Interviewer: What surface does this minibinder cover on its target, the FP protein N-terminal domain-containing protein from Arctia plantaginis?

The target sequence is MEQRIQELEQEKLGKFLEIANVPTDTNEEAKNVVENLAATIKQPKDGIKITRRLHARKDLPAKILVELRDEVTQEKWLTEVKSLKPYVADVHPACKNIKYVVYVREAMTQLNKQLLWNAKQELKTKQNYKYVWFKKGYVKAKRDDNEKIYTIRSNEDIQALTTKKK

The starting binder is MSKEEAFLLLAYYFGKFALYHKLGDEDKAEYYFTEFYSTARKEGATSSKAIIKLMAFFYKLLN

Here is the predicted structure of the unmutated complex.
């Protein structure tokens, strides 16, 4: 029941992105950043529906939440960002000469953020898994380049991967 | 915290951010970016423009 509710909440985020490392003070500034990002990755601006700052604690950076037209648009943006690796200089005029890559991710529920973090600690750090990531609404893990991809839906799934087989 | 200690802490966090950014470790890079940002705000850089000026300063120092 709880896992199904979380999966439904995550499905609602399938057309959303988060931008993590571009400081902004207002939603209007964040909207300009996202429009510049669209131009930089050669995506039409009309795929952007809503842009707003996520309010975390006061002393933490506000991430930028972006609602795109649909899940296909979200996938295209993620693909183009990974390919083109836009700089913060390309998306924010105040960052003119700062050549660090913009960090763009699928939007995640808090439960999935916690699950991804737990999976990275237990599998990547402690069990030497080479890859732990989030894709298309699920945490994924792969021990090495030529091995099986596991889908992790819960902390119990993490524990199953850390223990001897039963 | 003194101004000198704050400067050294900012330089440390930004340096670690830049290191892990270069290494492609996005998780650690974001962690140290957050620590840099938080420290800068505690030291009076309360606007995005002020934070970005500090980023530009340390970027030039490292490059």
């Amino acid at each position: 029941m709880e896992q199904r509710i979380q999966e439904l909440e995550q499905e609602k985020l399938g057309k959303f992105l988060e931008i993590a490392n571009v400081p902004t003070d207002t939603n209007e500034e964040a909207k300009n950043v996202v429009e510049n990002l669209a131009a930089t990755i050669k995506q039409p601006k009309d795929g952007i529906k809503i842009t707003r700052r996520l309010h975390a604690r006061k002393d933490l950076p506000a991430k930028i939440l972006v609602e795109l037209r649909d899940e296909v648009t979200q996938e295209k943006w993620l693909t183009e960002v990974k390919s083109l690796k836009p700089y913060v200089a390309d998306v924010h005029p105040a960052c003119k000469n700062i050549k660090y890559v913009v960090y763009v991710r699928e939007a995640m529920t808090q439960l999935n953020k916690q699950l991804l973090w737990n999976a990275k600690q237990e599998l990547k750090t402690k069990q030497n898994y080479k890859y732990v990531w989030f894709k298309k609404g699920y945490v994924k893990a792969k021990r090495d380049d030529n091995e099986k991809i596991y889908t992790i839906r819960s902390n119990e799934d993490i524990q199953a991967l850390t223990t001897k087989k039963k | 915290m003194s101004k000198e200690e704050a400067f050294l802490l900012l330089a440390y966090y930004f340096g670690k951010f830049a290191l892990y950014h270069k290494l492609g470790d996005e998780d650690k890079a974001e962690y140290y970016f957050t620590e840099f940002y938080s420290t800068a705000r505690k030291e009076g850089a309360t606007s995005s423009k002020a934070i970005i000026k500090l980023m530009a300063f340390f970027y030039k120092l490292l490059n």

Designer: Mostly loops. The binder's three helices cover a hydrophobic patch around target I98, Y100 and Y103, a loop carrying P23, and another running from K58 to P61, near the positively charged K63 and R105. All structures and effects on binding here are computed, not measured. Each design is compared with the reference, the best so far.

Interviewer: What does S to L at binder position 38 do?

Designer: Predicted affinity stays about the same. On helix 2, leucine reaches target R57 and L60, but binder Y37 and R41 lose contacts with that loop, perhaps an even trade.

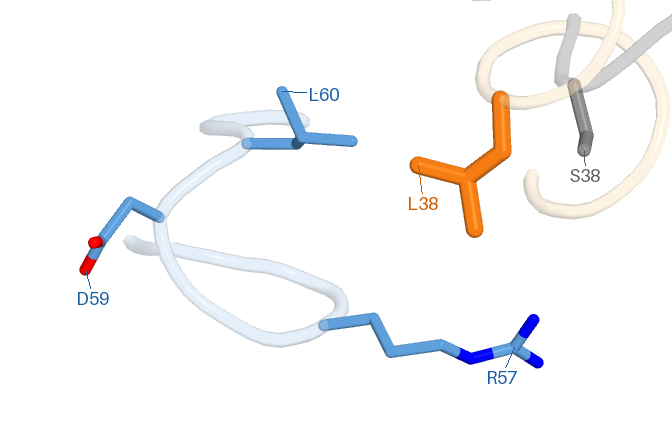
S to L at position 38 beside target R57, D59 and L60, with the old side chain gray, the new orange and target residues blue. Each close-up shows one of several predicted models, with close polar atoms joined by dashes; the text goes by what most predictions agree on, which may be fewer bonds.

Interviewer: And H to N at position 21?

Designer: That is expected to enhance affinity, and it becomes the reference. This helix 1 residue keeps its hydrogen bond to the target's V101 backbone and exchanges packing against Y103 for a hydrogen bond. The small amide may fit these polar partners better.

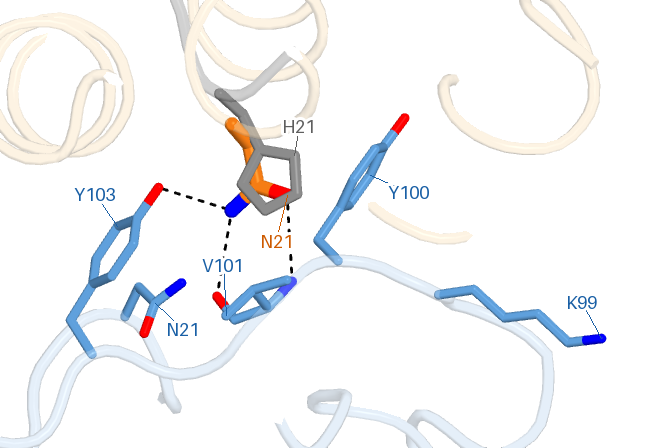
H to N at position 21, with target N21, Y100, V101 and Y103.

Interviewer: What about F to L at position 17, T to K at 34 and Y to R at 59?

Designer: Together they are expected to reduce affinity sharply, so they are dropped. Binder L17 loses target Y100, and binder K34 sits near the like-charged target K63. At position 59 on helix 3, packing along target N97 through Y100 gives way to a hydrogen bond to the N97 backbone. Any of these could contribute.

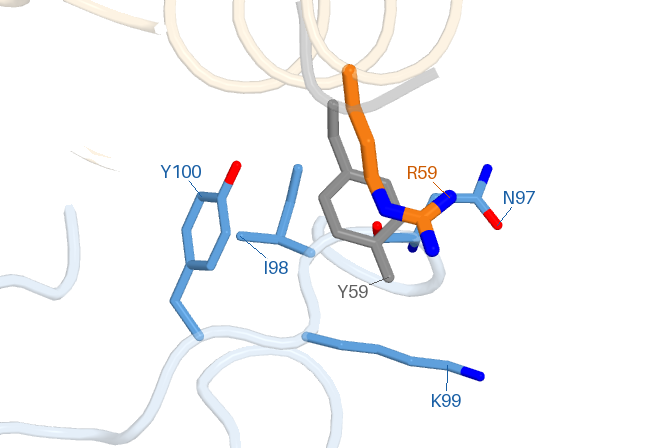
Y to R at position 59, with target N97 through Y100.

Interviewer: S to A at position 48?

Designer: Little change in affinity is expected. On helix 3, alanine gives up serine's side-chain hydrogen bonds to target D25 and E29, but keeps the backbone bond to D25 and the packing against P23 and T24. The hydroxyl appears dispensable.

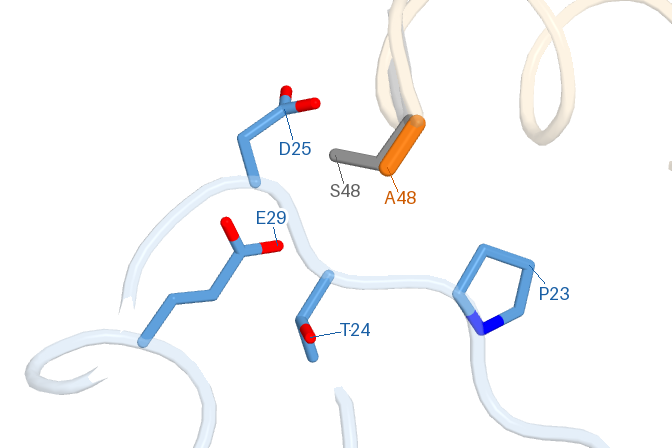
S to A at position 48, with target P23, T24, D25 and E29.

Interviewer: E to H at position 30, R to Y at 41 and I to T at 52?

Designer: Predicted affinity holds level. Binder H30 loses the salt bridges to target K63 and R105 but hydrogen-bonds to target N21. The tyrosine rests against target K58 and D59, while the threonine loses target H92. Gains may offset losses.

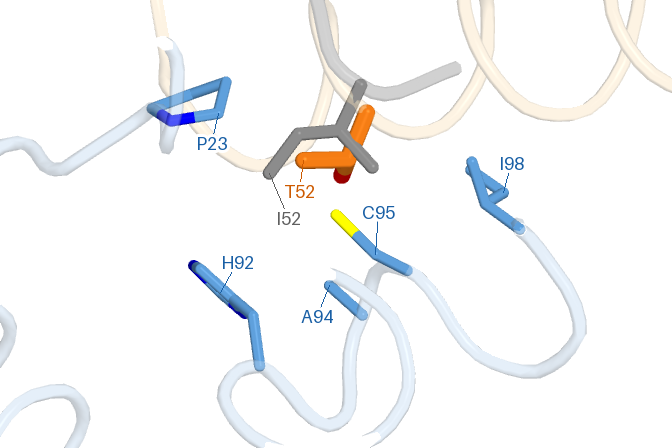
I to T at position 52, with target P23, H92, A94 and C95.

Interviewer: A to G at position 29, S to A at 48 and Y to F at 59?

Designer: This design is expected to enhance affinity, and all three mutations carry forward. Glycine on helix 2 largely withdraws from target Y103, while binder F17 and N21 now pack against that ring, possibly because it has more room. Binder A48 keeps its backbone bond, and F59 retains tyrosine's contacts. No single mutation can take the credit.

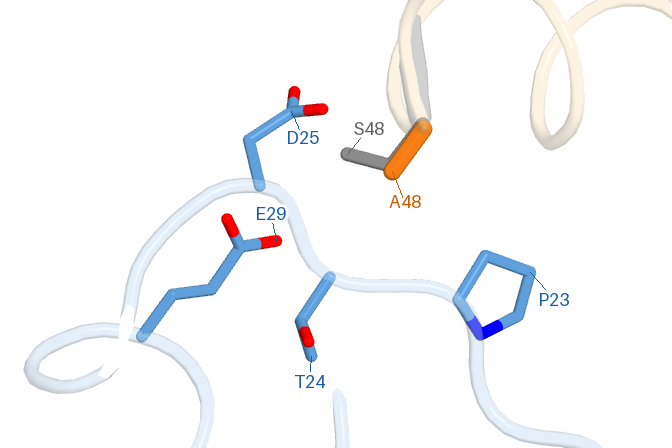
S to A at position 48, with target P23, T24, D25 and E29.

Interviewer: F to Y at position 7?

Designer: It is expected to leave affinity about where it was. Neither ring makes lasting contact with the target from this part of helix 1.

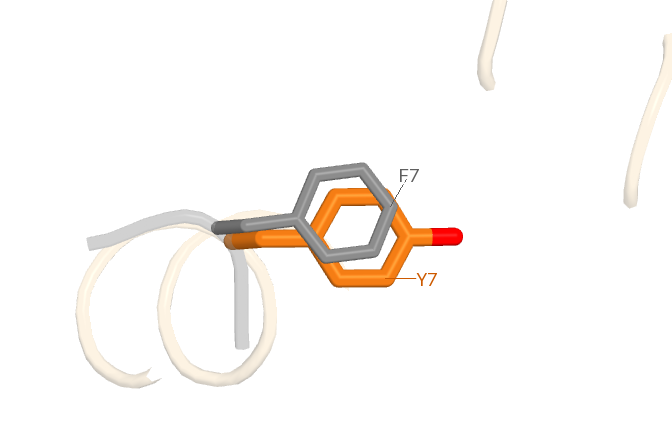
F to Y at position 7, with no target residue close enough to draw.

Interviewer: A to S at position 18, D to S at 25 and L to Y at 62?

Designer: No real shift in affinity is predicted. Binder S18 and N63 gain hydrogen bonds to target Y100, while binder positions 25 and 62 stay peripheral. The new bonds may only repay the cost of displacing water.

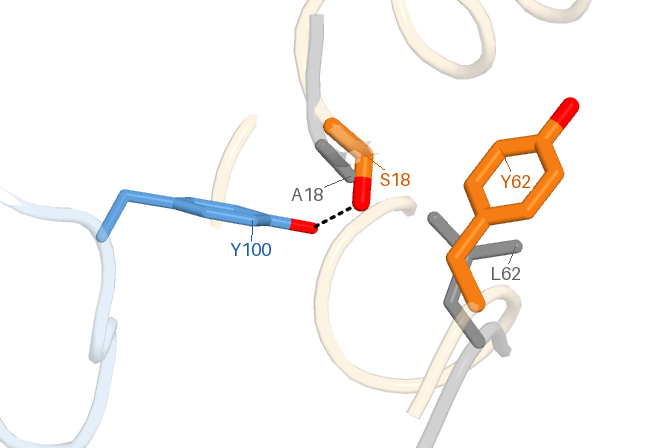
A to S at position 18 and L to Y at 62, with target Y100.

Interviewer: L to M at position 62?

Designer: Expected affinity is essentially unchanged. Leucine only grazes target Y100, so little seems lost when methionine makes no stable contact.

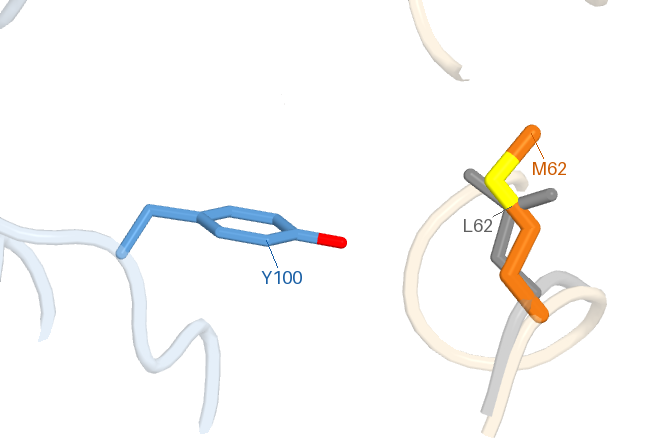
L to M at position 62, with target Y100.

Interviewer: What about the reversal, A to S at position 48?

Designer: Predicted affinity is similar, so alanine stays. Serine restores the hydrogen bonds to target D25 and E29 without apparent benefit. This suggests the earlier gain comes from binder G29, F59 or both.

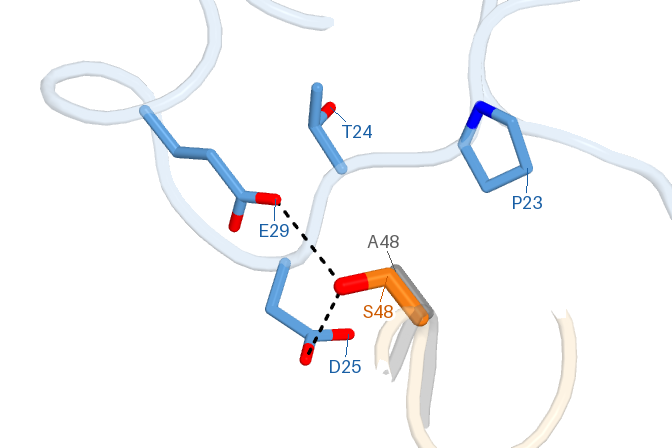
A to S at position 48, with target P23, T24, D25 and E29.

Interviewer: F to M at position 17?

Designer: The mutation is expected to preserve affinity. Methionine loses target Y103 but still reaches Y100, so a long, flexible hydrophobic side chain can apparently stand in for the ring.

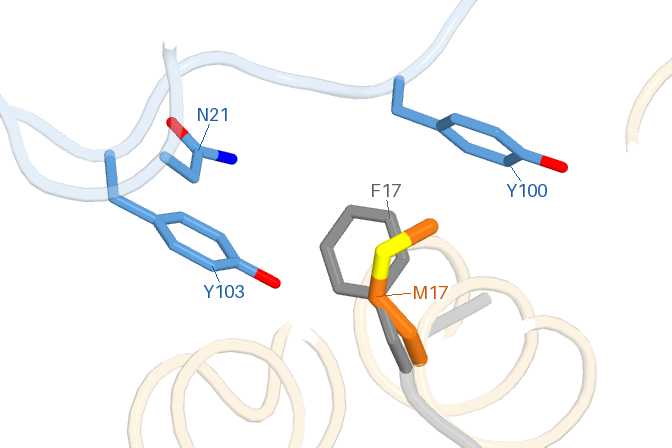
F to M at position 17, with target N21, Y100 and Y103.

Interviewer: K to M at position 42 and F to I at 59?

Designer: The pair is expected to reduce affinity, so the reference stands. Methionine loses lysine's contact with target D59, and binder R41 loses its salt bridge there. Isoleucine keeps target I98 and Y100 but misses N97 and K99, perhaps covering that loop less well than a ring. Either mutation could be responsible.

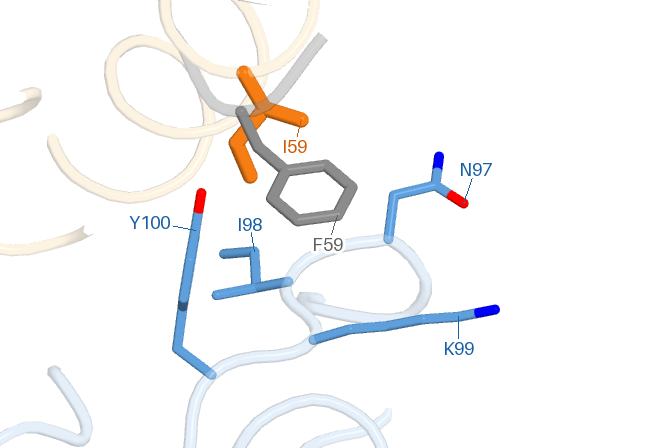
F to I at position 59, with target N97 through Y100.

Interviewer: Y to I at position 37?

Designer: Predicted affinity hardly moves. Tyrosine on helix 2 touches target P23, D59, L60 and P61, whereas isoleucine keeps only P61. The contacts don't explain this tolerance.

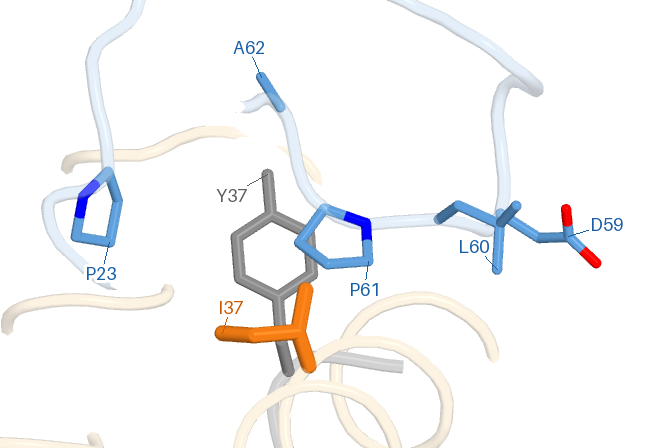
Y to I at position 37, with target P23 and D59 through A62.

Interviewer: F to V at position 14 and E to Q at 30?

Designer: Comparable affinity is expected. Valine loses target Y100, though binder M55 gains contact with it. Glutamine replaces the salt bridges with a hydrogen bond to the target's A20 backbone, again suggesting that charge at position 30 is optional.

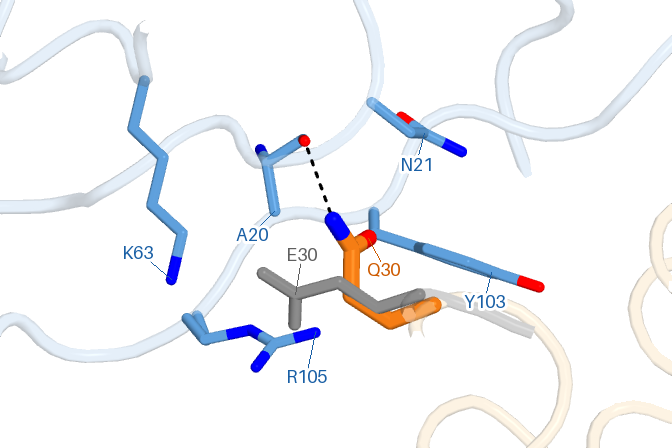
E to Q at position 30, with target A20, K63, Y103 and R105.

Interviewer: K to R at position 42?

Designer: This is about neutral for predicted affinity. Arginine keeps the positive charge but only brushes target D59, while binder S38 gains a possibly compensating hydrogen bond to that residue's backbone.

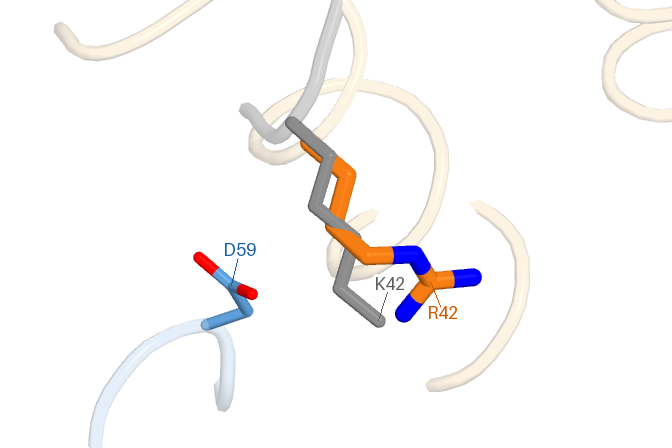
K to R at position 42, with target D59.

Interviewer: A to L at position 18 and A to E at 48?

Designer: These are expected to enhance affinity, giving a new reference. Both positions keep their target partners: Y100 for leucine, P23 through D25 for glutamate. Elsewhere, binder Y37 gains a hydrogen bond to target H55, and binder M55 reaches Y100. Leucine may bury more of that ring, and glutamate may suit the nearby target R53, though no salt bridge appears. Their effects can't be separated here.

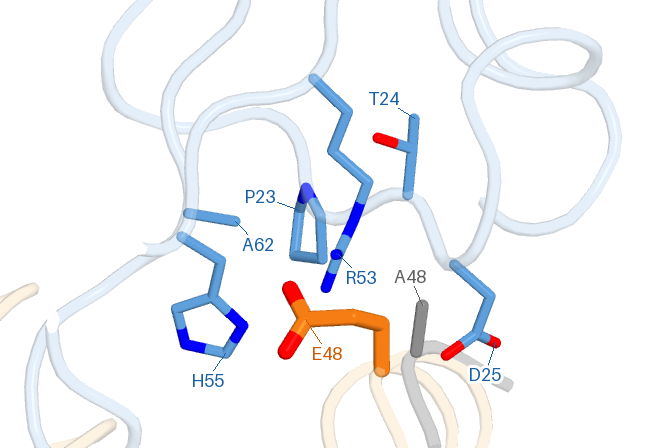
A to E at position 48, with target P23 through D25, R53 and H55.

Interviewer: F to I at position 17, G to F at 29 and Y to R at 37?

Designer: That combination is expected to reduce affinity and is set aside. Isoleucine loses target Y100 and Y103, and arginine exchanges the bond to target H55 for one to the D59 backbone. Binder F29 gains packing, including against Y103, but may crowd its neighbours: binder N21 loses its bond to that tyrosine, and E30 its salt bridge to target K63.

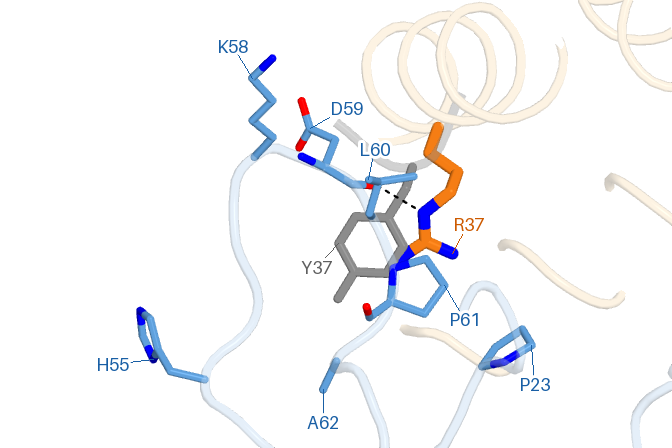
Y to R at position 37, with target H55 and K58 through A62.

Interviewer: E to I at position 48?

Designer: Affinity is expected to stay much the same, so glutamate remains. Isoleucine still lies against target P23 through D25, though without the backbone hydrogen bond. Negative charge therefore seems unnecessary here.

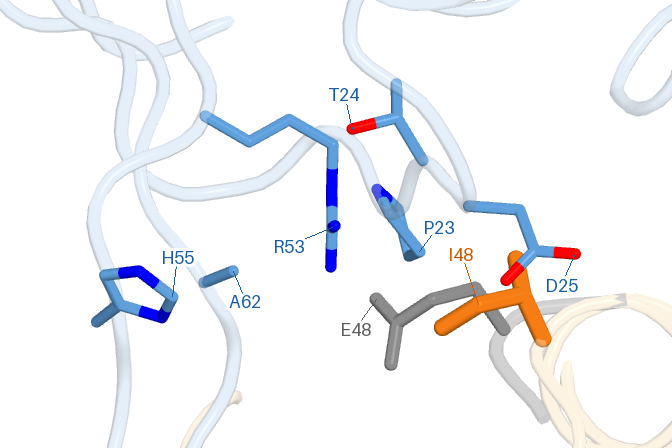
E to I at position 48, with target P23 through D25, R53 and H55.

Interviewer: Which design comes out best overall?

Designer: The one combining A to L at position 18, H to N at 21, A to G at 29, S to E at 48 and Y to F at 59. Together these are expected to enhance affinity greatly over the start, and the interface is modelled with confidence.

Its sequence is MSKEEAFLLLAYYFGKFLLYNKLGDEDKGEYYFTEFYSTARKEGATSEKAIIKLMAFFFKLLN

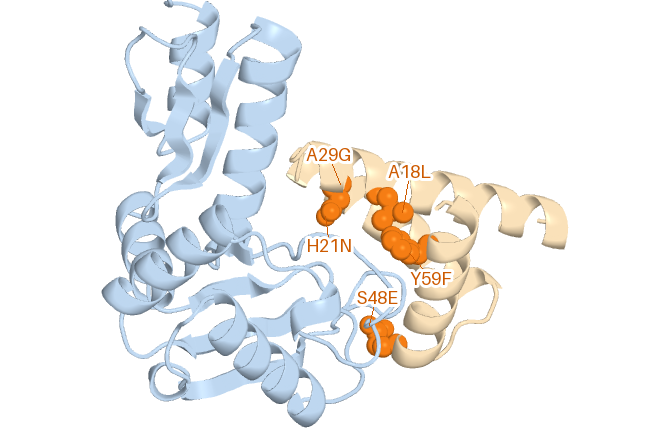
The final complex, with the target pale blue, the binder pale orange and side chains that differ from the start as orange spheres.

Interviewer: So what does this target want from a binder?

Designer: The predictions favor hydrophobic cover over target I98 through Y103, supplied by binder F17, L18, M55, A56 and F59. Beside target Y103, they favor asparagine at position 21, the only mutation that helps in isolation here, and possibly a tiny residue at 29. Binder F33 and I52 cover target P23, while binder Y37 and R41 meet the target's K58 loop. Position 30 tolerates neutral polar replacements, and 48 accepts small, acidic or hydrophobic side chains.

The predictions caution against branched side chains at 17 that lose target Y100, bulk at 29, positive charge near target K63, and removing the ring at 59. Those warnings are inferences, since each comes from designs with several mutations.